A binder for this site on the bacterial HigA-family addiction module antidote protein had to cover hydrophobic side chains while accommodating a cluster of glutamates and a loop with exposed backbone groups. All structures here were modelled, and each verdict on binding came from a computed interface score rather than a measurement.

Target: MVKNGMRPVHPGEILLEEFMKASAPPINANTLAKALEVPANRITAIIKGQRGITGDTAVRLAAFFNTTAEFWMNLQNAYDLCLAQRALPEKIRKHIEEKRGLLVSA

Starting minibinder, 90 residues: SKEELLKEFKEVVEKTLEELKKRDVPPELKKLLTEVLEKLKKVKSILSEEVKEILKEYKKGFMEVPQSEVQFHANMLMDLKEIIKEAKKQ

Computed backbone of the complex, before any changes:
């Protein structure tokens, strides 16, 4: 079922769908891990959304797929912020904002 | 009709491409979105009015969502890829 843009998209989903599956022939996790010279479980954890993309992984992906490393790091950053914003209890956010009003007011 | 629905959908695709060109989207995401929208121009059918409405909602979001918002554009990309996958089943 198609949905609009209301869910966190992990960078592993982009890696899997737009790069690995979109290659001709498609590249599985074991093949990619060997090409990147990393353990296979790193790639499988990333595409399952269980592990984030680090700078080391971003540089290796950029070299292999001819992207910038920044592309991968930006996907990861946006995902982390999306999750963090969703997880922050409303009461805590409001308490922080109140302290700003008390401490940082011009 | 199905033919009218497909025509209307392709018109929305064209307008969405026009608006995407104006957006300051991160380059790799802009490239991927452009590629998926170009493929949508060539589909032979779509399954429902809901598919057209989903694309219209993303195009409307260009007016409300910051141009650099990565998650919005990533969601758009994933949903548009699913639309292509569904269109190929028909």
């Amino acid at each position: 079922m198609v949905k609009n843009g209301m869910r966190p998209v992990h960078p592993g989903e982009i890696l899997l769908e737009e790069f690995m599956k979109a290659s001709a022939p498609p590249i599985n996790a074991n093949t990619l891990a060997k090409a990147l010279e990393v353990p296979a479980n790193r790639i499988t954890a990333i595409i399952k959304g269980q592990r984030g993309i680090t700078g080391d992984t971003a540089v290796r992906l950029a070299a292999f797929f001819n992207t910038t490393a920044e592309f991968w790091m930006n996907l990861q950053n946006a995902y982390d912020l999306c999750l963090a914003q969703r997880a922050l209890p409303e009461k805590i956010r409001k308490h922080i904002e109140e302290k700003r009003g008390l401490l940082v007011s011009a | 009709s199905k033919e009218e629905l497909l025509k209307e959908f392709k018109e929305v695709v064209e307008k969405t491409l026009e608006e995407l060109k104006k957006r300051d989207v991160p380059p790799e995401l802009k490239k991927l979105l452009t590629e998926v929208l170009e493929k949508l121009k060539k589909v032979k059918s779509i399954l429902s009015e809901e598919v057209k409405e989903i694309l219209k909602e993303y195009k409307k979001g260009f007016m409300e969502v910051p141009q650099s918002e990565v998650q919005f554009h990533a969601n758009m990309l994933m949903d548009l890829k699913e639309i292509i996958k569904e269109a190929k089943k028909q």

Initially, the binder's fourth helix supplied most of the interface. Its Q71 and N75 hydrogen-bonded to the backbone of target V9 and R7, respectively, M78 lay along the acidic helix, and K81 paired with target E18. From the second helix, E28 and L29 reached target F71, and L32 met target E18 and F19.

The first trial, E28T/Q71L/N75Y, came out behind in the prediction. T28 left the interface, L71 could not keep the hydrogen bond to target V9, and Y75 bonded to the backbone of target K3 instead of R7 as the binder shifted. Lost polar anchors were a plausible cause, though no single mutation could be blamed.

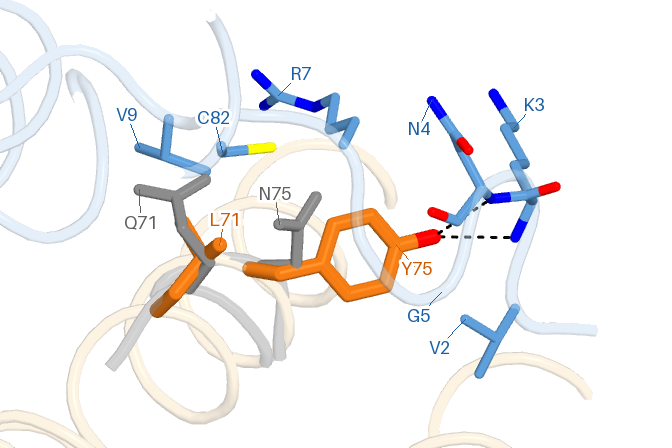
Q71L and N75Y near target K3, R7 and V9, with old side chains gray, new ones orange and target residues blue. Only one of the repeated predictions is pictured each time, with dashes for its possible hydrogen bonds; the text counts only contacts that most of the models share.

N75S alone was a predicted loss. The serine bonded to the backbone of target G5 rather than R7, suggesting that asparagine's longer amide fitted this loop better.

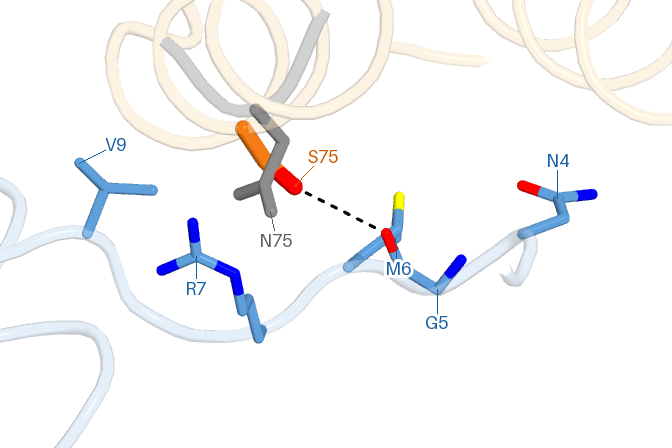
N75S beside target G5, M6 and R7.

L32N/M78H was predicted to bind better and became the working design. N32 withdrew from target E18 and F19, while H78 hydrogen-bonded to target R7 and E13. The binder repositioned, giving up the bonds from E28 to target T68 and engaging its third helix: K59 bonded to the backbone of target E18, and F62 settled against target I14 and F71.

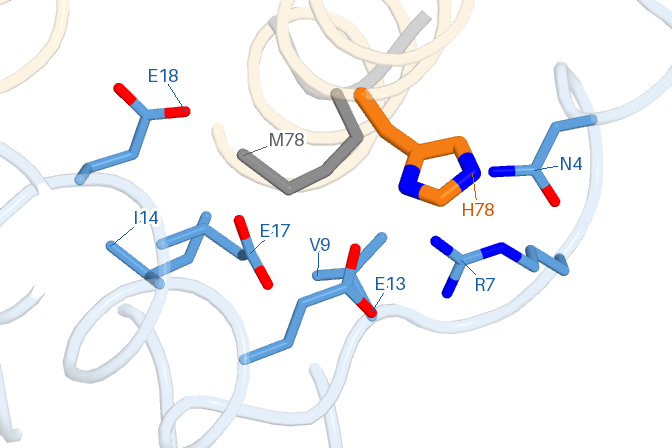
M78H among target R7, E13, E17 and E18.

The reversion H78M brought a predicted gain and was kept. Methionine exchanged histidine's hydrogen bonds for contact with target V9, E13 and E17, probably fitting well along the valine and the glutamates' carbon stems. The working design now differed from the start only by L32N, which isolated that mutation as beneficial in the prediction.

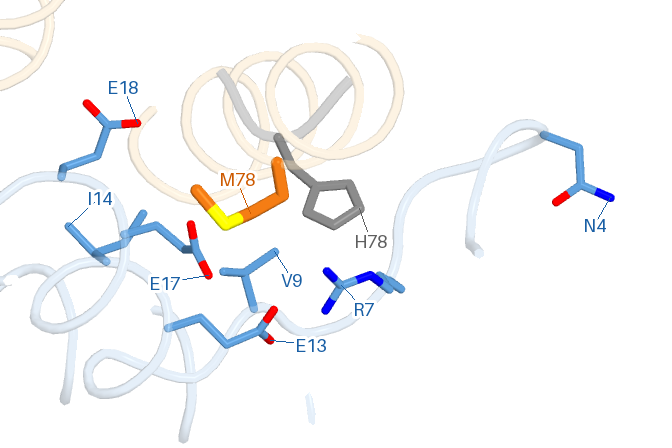
H78M among target R7, V9, E13 and E17.

E82I, on the fourth helix, was inferior by the score. Neither side chain held a steady contact with the target, and a new salt bridge from binder K85 to target E17 did not explain the decline.

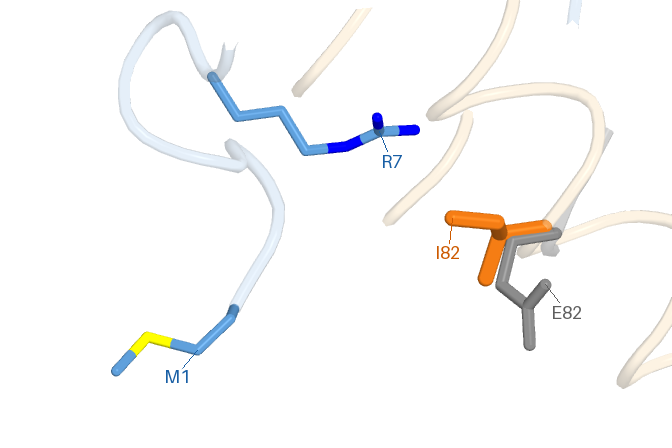
E82I with target M1 and R7.

K59Y/F62Y/L77N produced a large predicted loss. It altered the third helix's contacts with target I14, E18, F19 and F71, along with a leucine resting against target E18. The variant could not be placed reliably, so its new contacts were unknown.

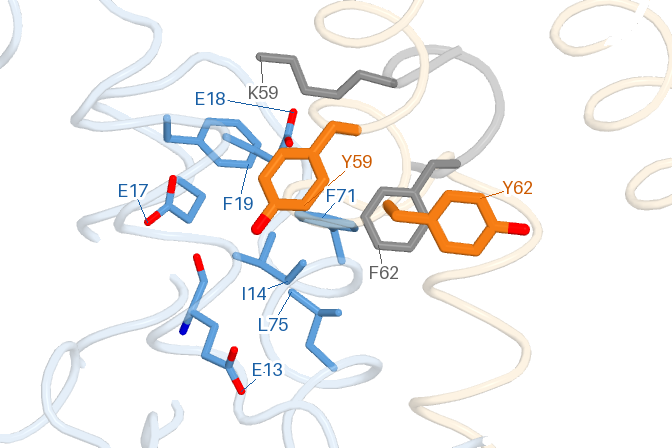
F62Y and K59Y, overlaid on the earlier design's pose, near target I14, E18, F19 and F71.

E18K/F72M/K81R came out ahead in the prediction, and all three mutations were carried forward. The binder's own residue 18, on the first helix, stayed clear of the target, and M72 grazed target M6 as phenylalanine had. R81 preserved the salt bridge to target E18. Its broad guanidinium group may have paired better with the carboxylate, but the trial did not separate the contributions.

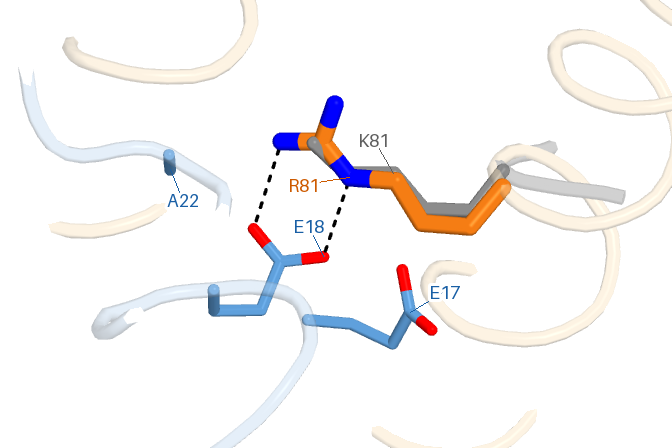
K81R near target E17, E18 and A22.

R81Y was predicted to be deleterious. Tyrosine lay against target E17 and E18 and hydrogen-bonded to the latter, which apparently did not compensate for losing the charge pair.

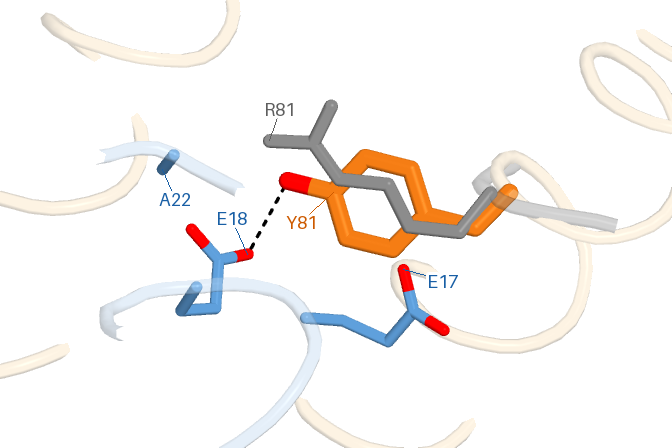
R81Y near target E17, E18 and A22.

With R81F, the design fell far behind in the prediction. Phenylalanine, offering neither charge nor hydroxyl, found no lasting partner. The binder moved, and its F62 came away from target I14 and F71, suggesting that a polar link at position 81 helped hold the wider interface in place.

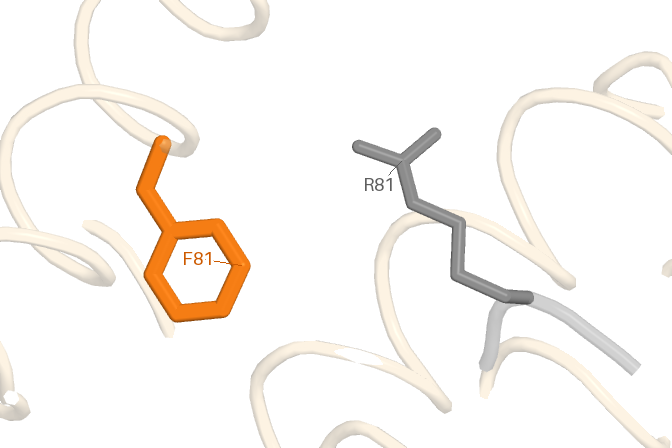
R81F, with the old binder overlaid on the new pose and no target residue near enough to draw.

D79Q was predicted to be neutral and was not adopted. The aspartate on the fourth helix had only brushed target N4, and glutamine made no stable contact, so little seemed to be at stake.

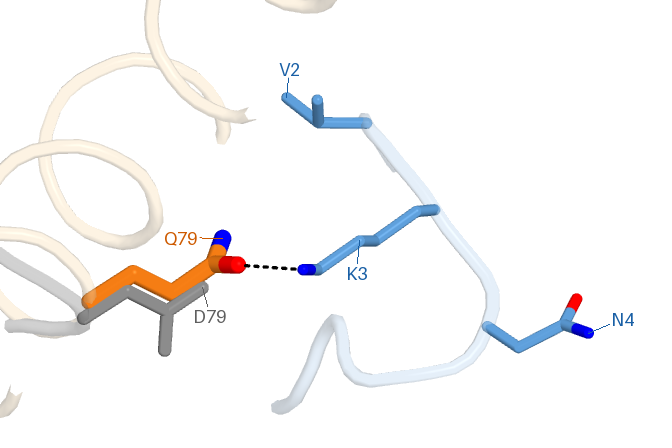
D79Q beside target V2, K3 and N4.

F62I/N75S was far inferior by the score. I62 scarcely reached target F71, whereas phenylalanine had spanned target I14, F71 and L75. S75 kept a backbone bond to target R7 and added one to G5, so the contacts pointed tentatively to position 62.

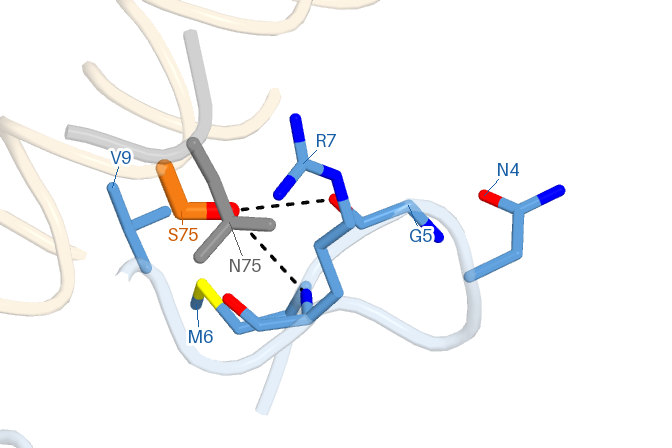
N75S with target G5, M6 and R7.

F62I by itself also gave a large predicted loss. Isoleucine retained target F71 but lost I14 and L75, and extra contacts from binder K59 and R81 to target E18 did not rescue it. The shorter, branched side chain probably could not cover the hydrophobic patch as the ring had.

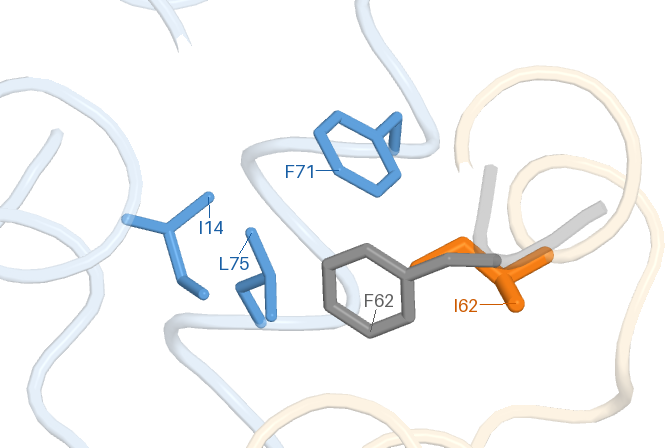
F62I facing target I14, F71 and L75.

E8D/D79A left the prediction essentially level, and the working design stood. On the first helix, residue 8 traded a glancing contact with target M1 for one with K3, while A79 lost the faint touch on target N4. Both positions appeared peripheral.

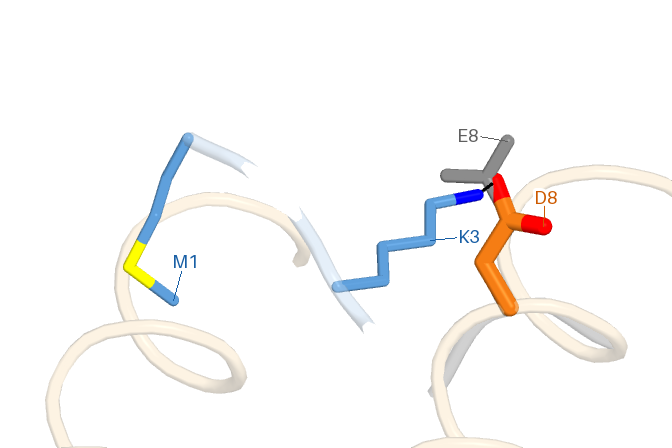
E8D near target M1 and K3.

K15Y made no appreciable difference to the score and was set aside. The first-helix lysine had skimmed target G5, and tyrosine rested on target V2 instead. Elsewhere, binder M78 gained target E18 and F62 lost target L75, changes that may have been minor or offsetting.

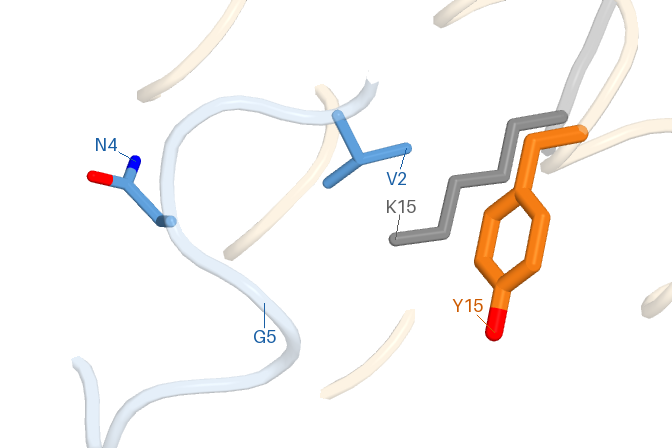
K15Y near target V2, N4 and G5.

F62Y/R81L was predicted to bind far worse. No dependable arrangement of the complex emerged. Adding a hydroxyl at the hydrophobic patch and removing the charge facing target E18 were both plausible liabilities, but neither mutation was tested alone.

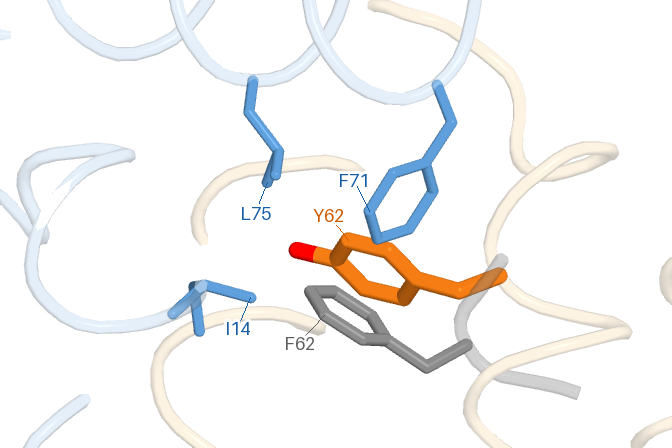
F62Y facing target I14, F71 and L75.

For M78Y, the predicted loss was large. Tyrosine met target R7 instead of V9, E13 and E17, while binder F62 and V70 lost target L75 and A78, respectively. A new salt bridge from R81 to target E13 was not enough. As with histidine, a rigid ring seemed less suited here than flexible methionine.

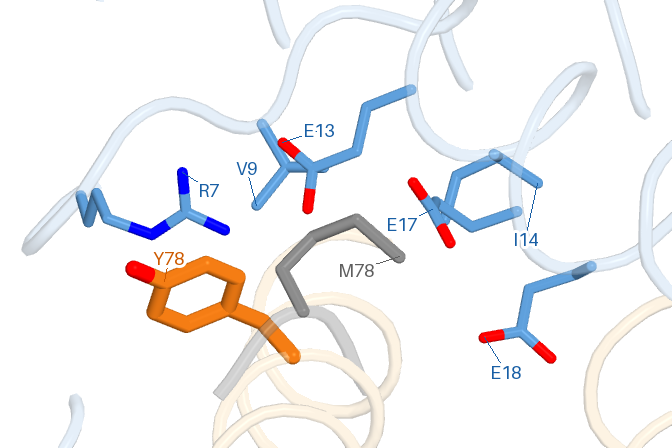
M78Y among target R7, V9, E13 and E17.

M72F/N75S/R81K was predicted to be strongly deleterious. The replaced residues had contacted target M6, R7 and E18, but the variant's placement was too uncertain to show what became of those interactions. N75S had already been unfavorable alone, although its share here could not be separated from the two reversions.

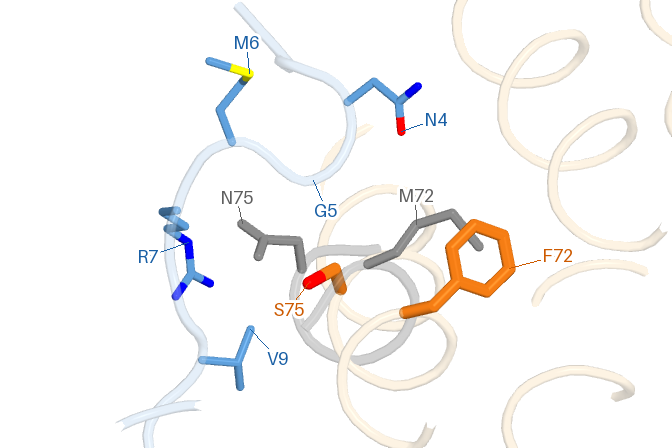
N75S and M72F near target G5, M6 and R7.

The best design overall carried E18K/L32N/F72M/K81R. It had a confidently modelled interface and was predicted to bind far better than the start.

Final sequence: SKEELLKEFKEVVEKTLKELKKRDVPPELKKNLTEVLEKLKKVKSILSEEVKEILKEYKKGFMEVPQSEVQMHANMLMDLREIIKEAKKQ

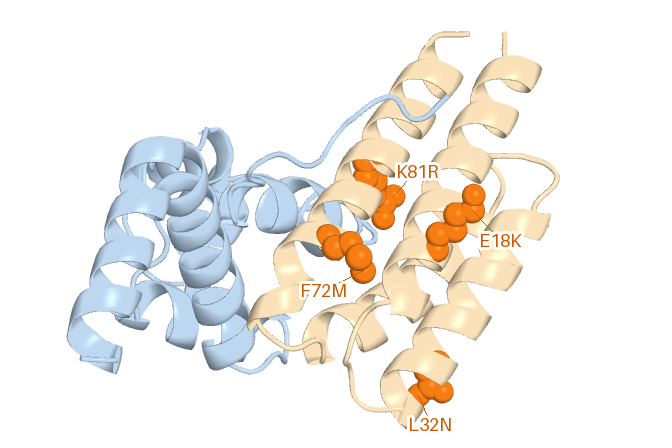
The final complex, with the target pale blue, the binder pale orange and side chains that differ from the start as orange spheres.

The predictions favored an interface carried by the binder's third and fourth helices, with polar asparagine replacing leucine at position 32. They called for phenylalanine at 62 across target I14, F71 and L75, flexible methionine at 78 along target V9, E13 and E17, and a positive side chain at 81, arginine in the best design, opposite target E18. The amides of Q71 and N75 bonded to the target's loop backbone, although only position 75 was tested alone. Binder K59, M63, Q67, V70, A74 and L77 completed the modelled surface without their individual preferences being established.

The predictions argued against isoleucine at 62, rings at 78, uncharged aromatics at 81 and serine at 75. Tyrosine at 62 was suspect, but only from combined mutations. Changes at binder positions 8, 15 and 79, near the target's N-terminus, offered no predicted benefit, while E82I showed that even a residue without steady contacts could carry a predicted cost when replaced.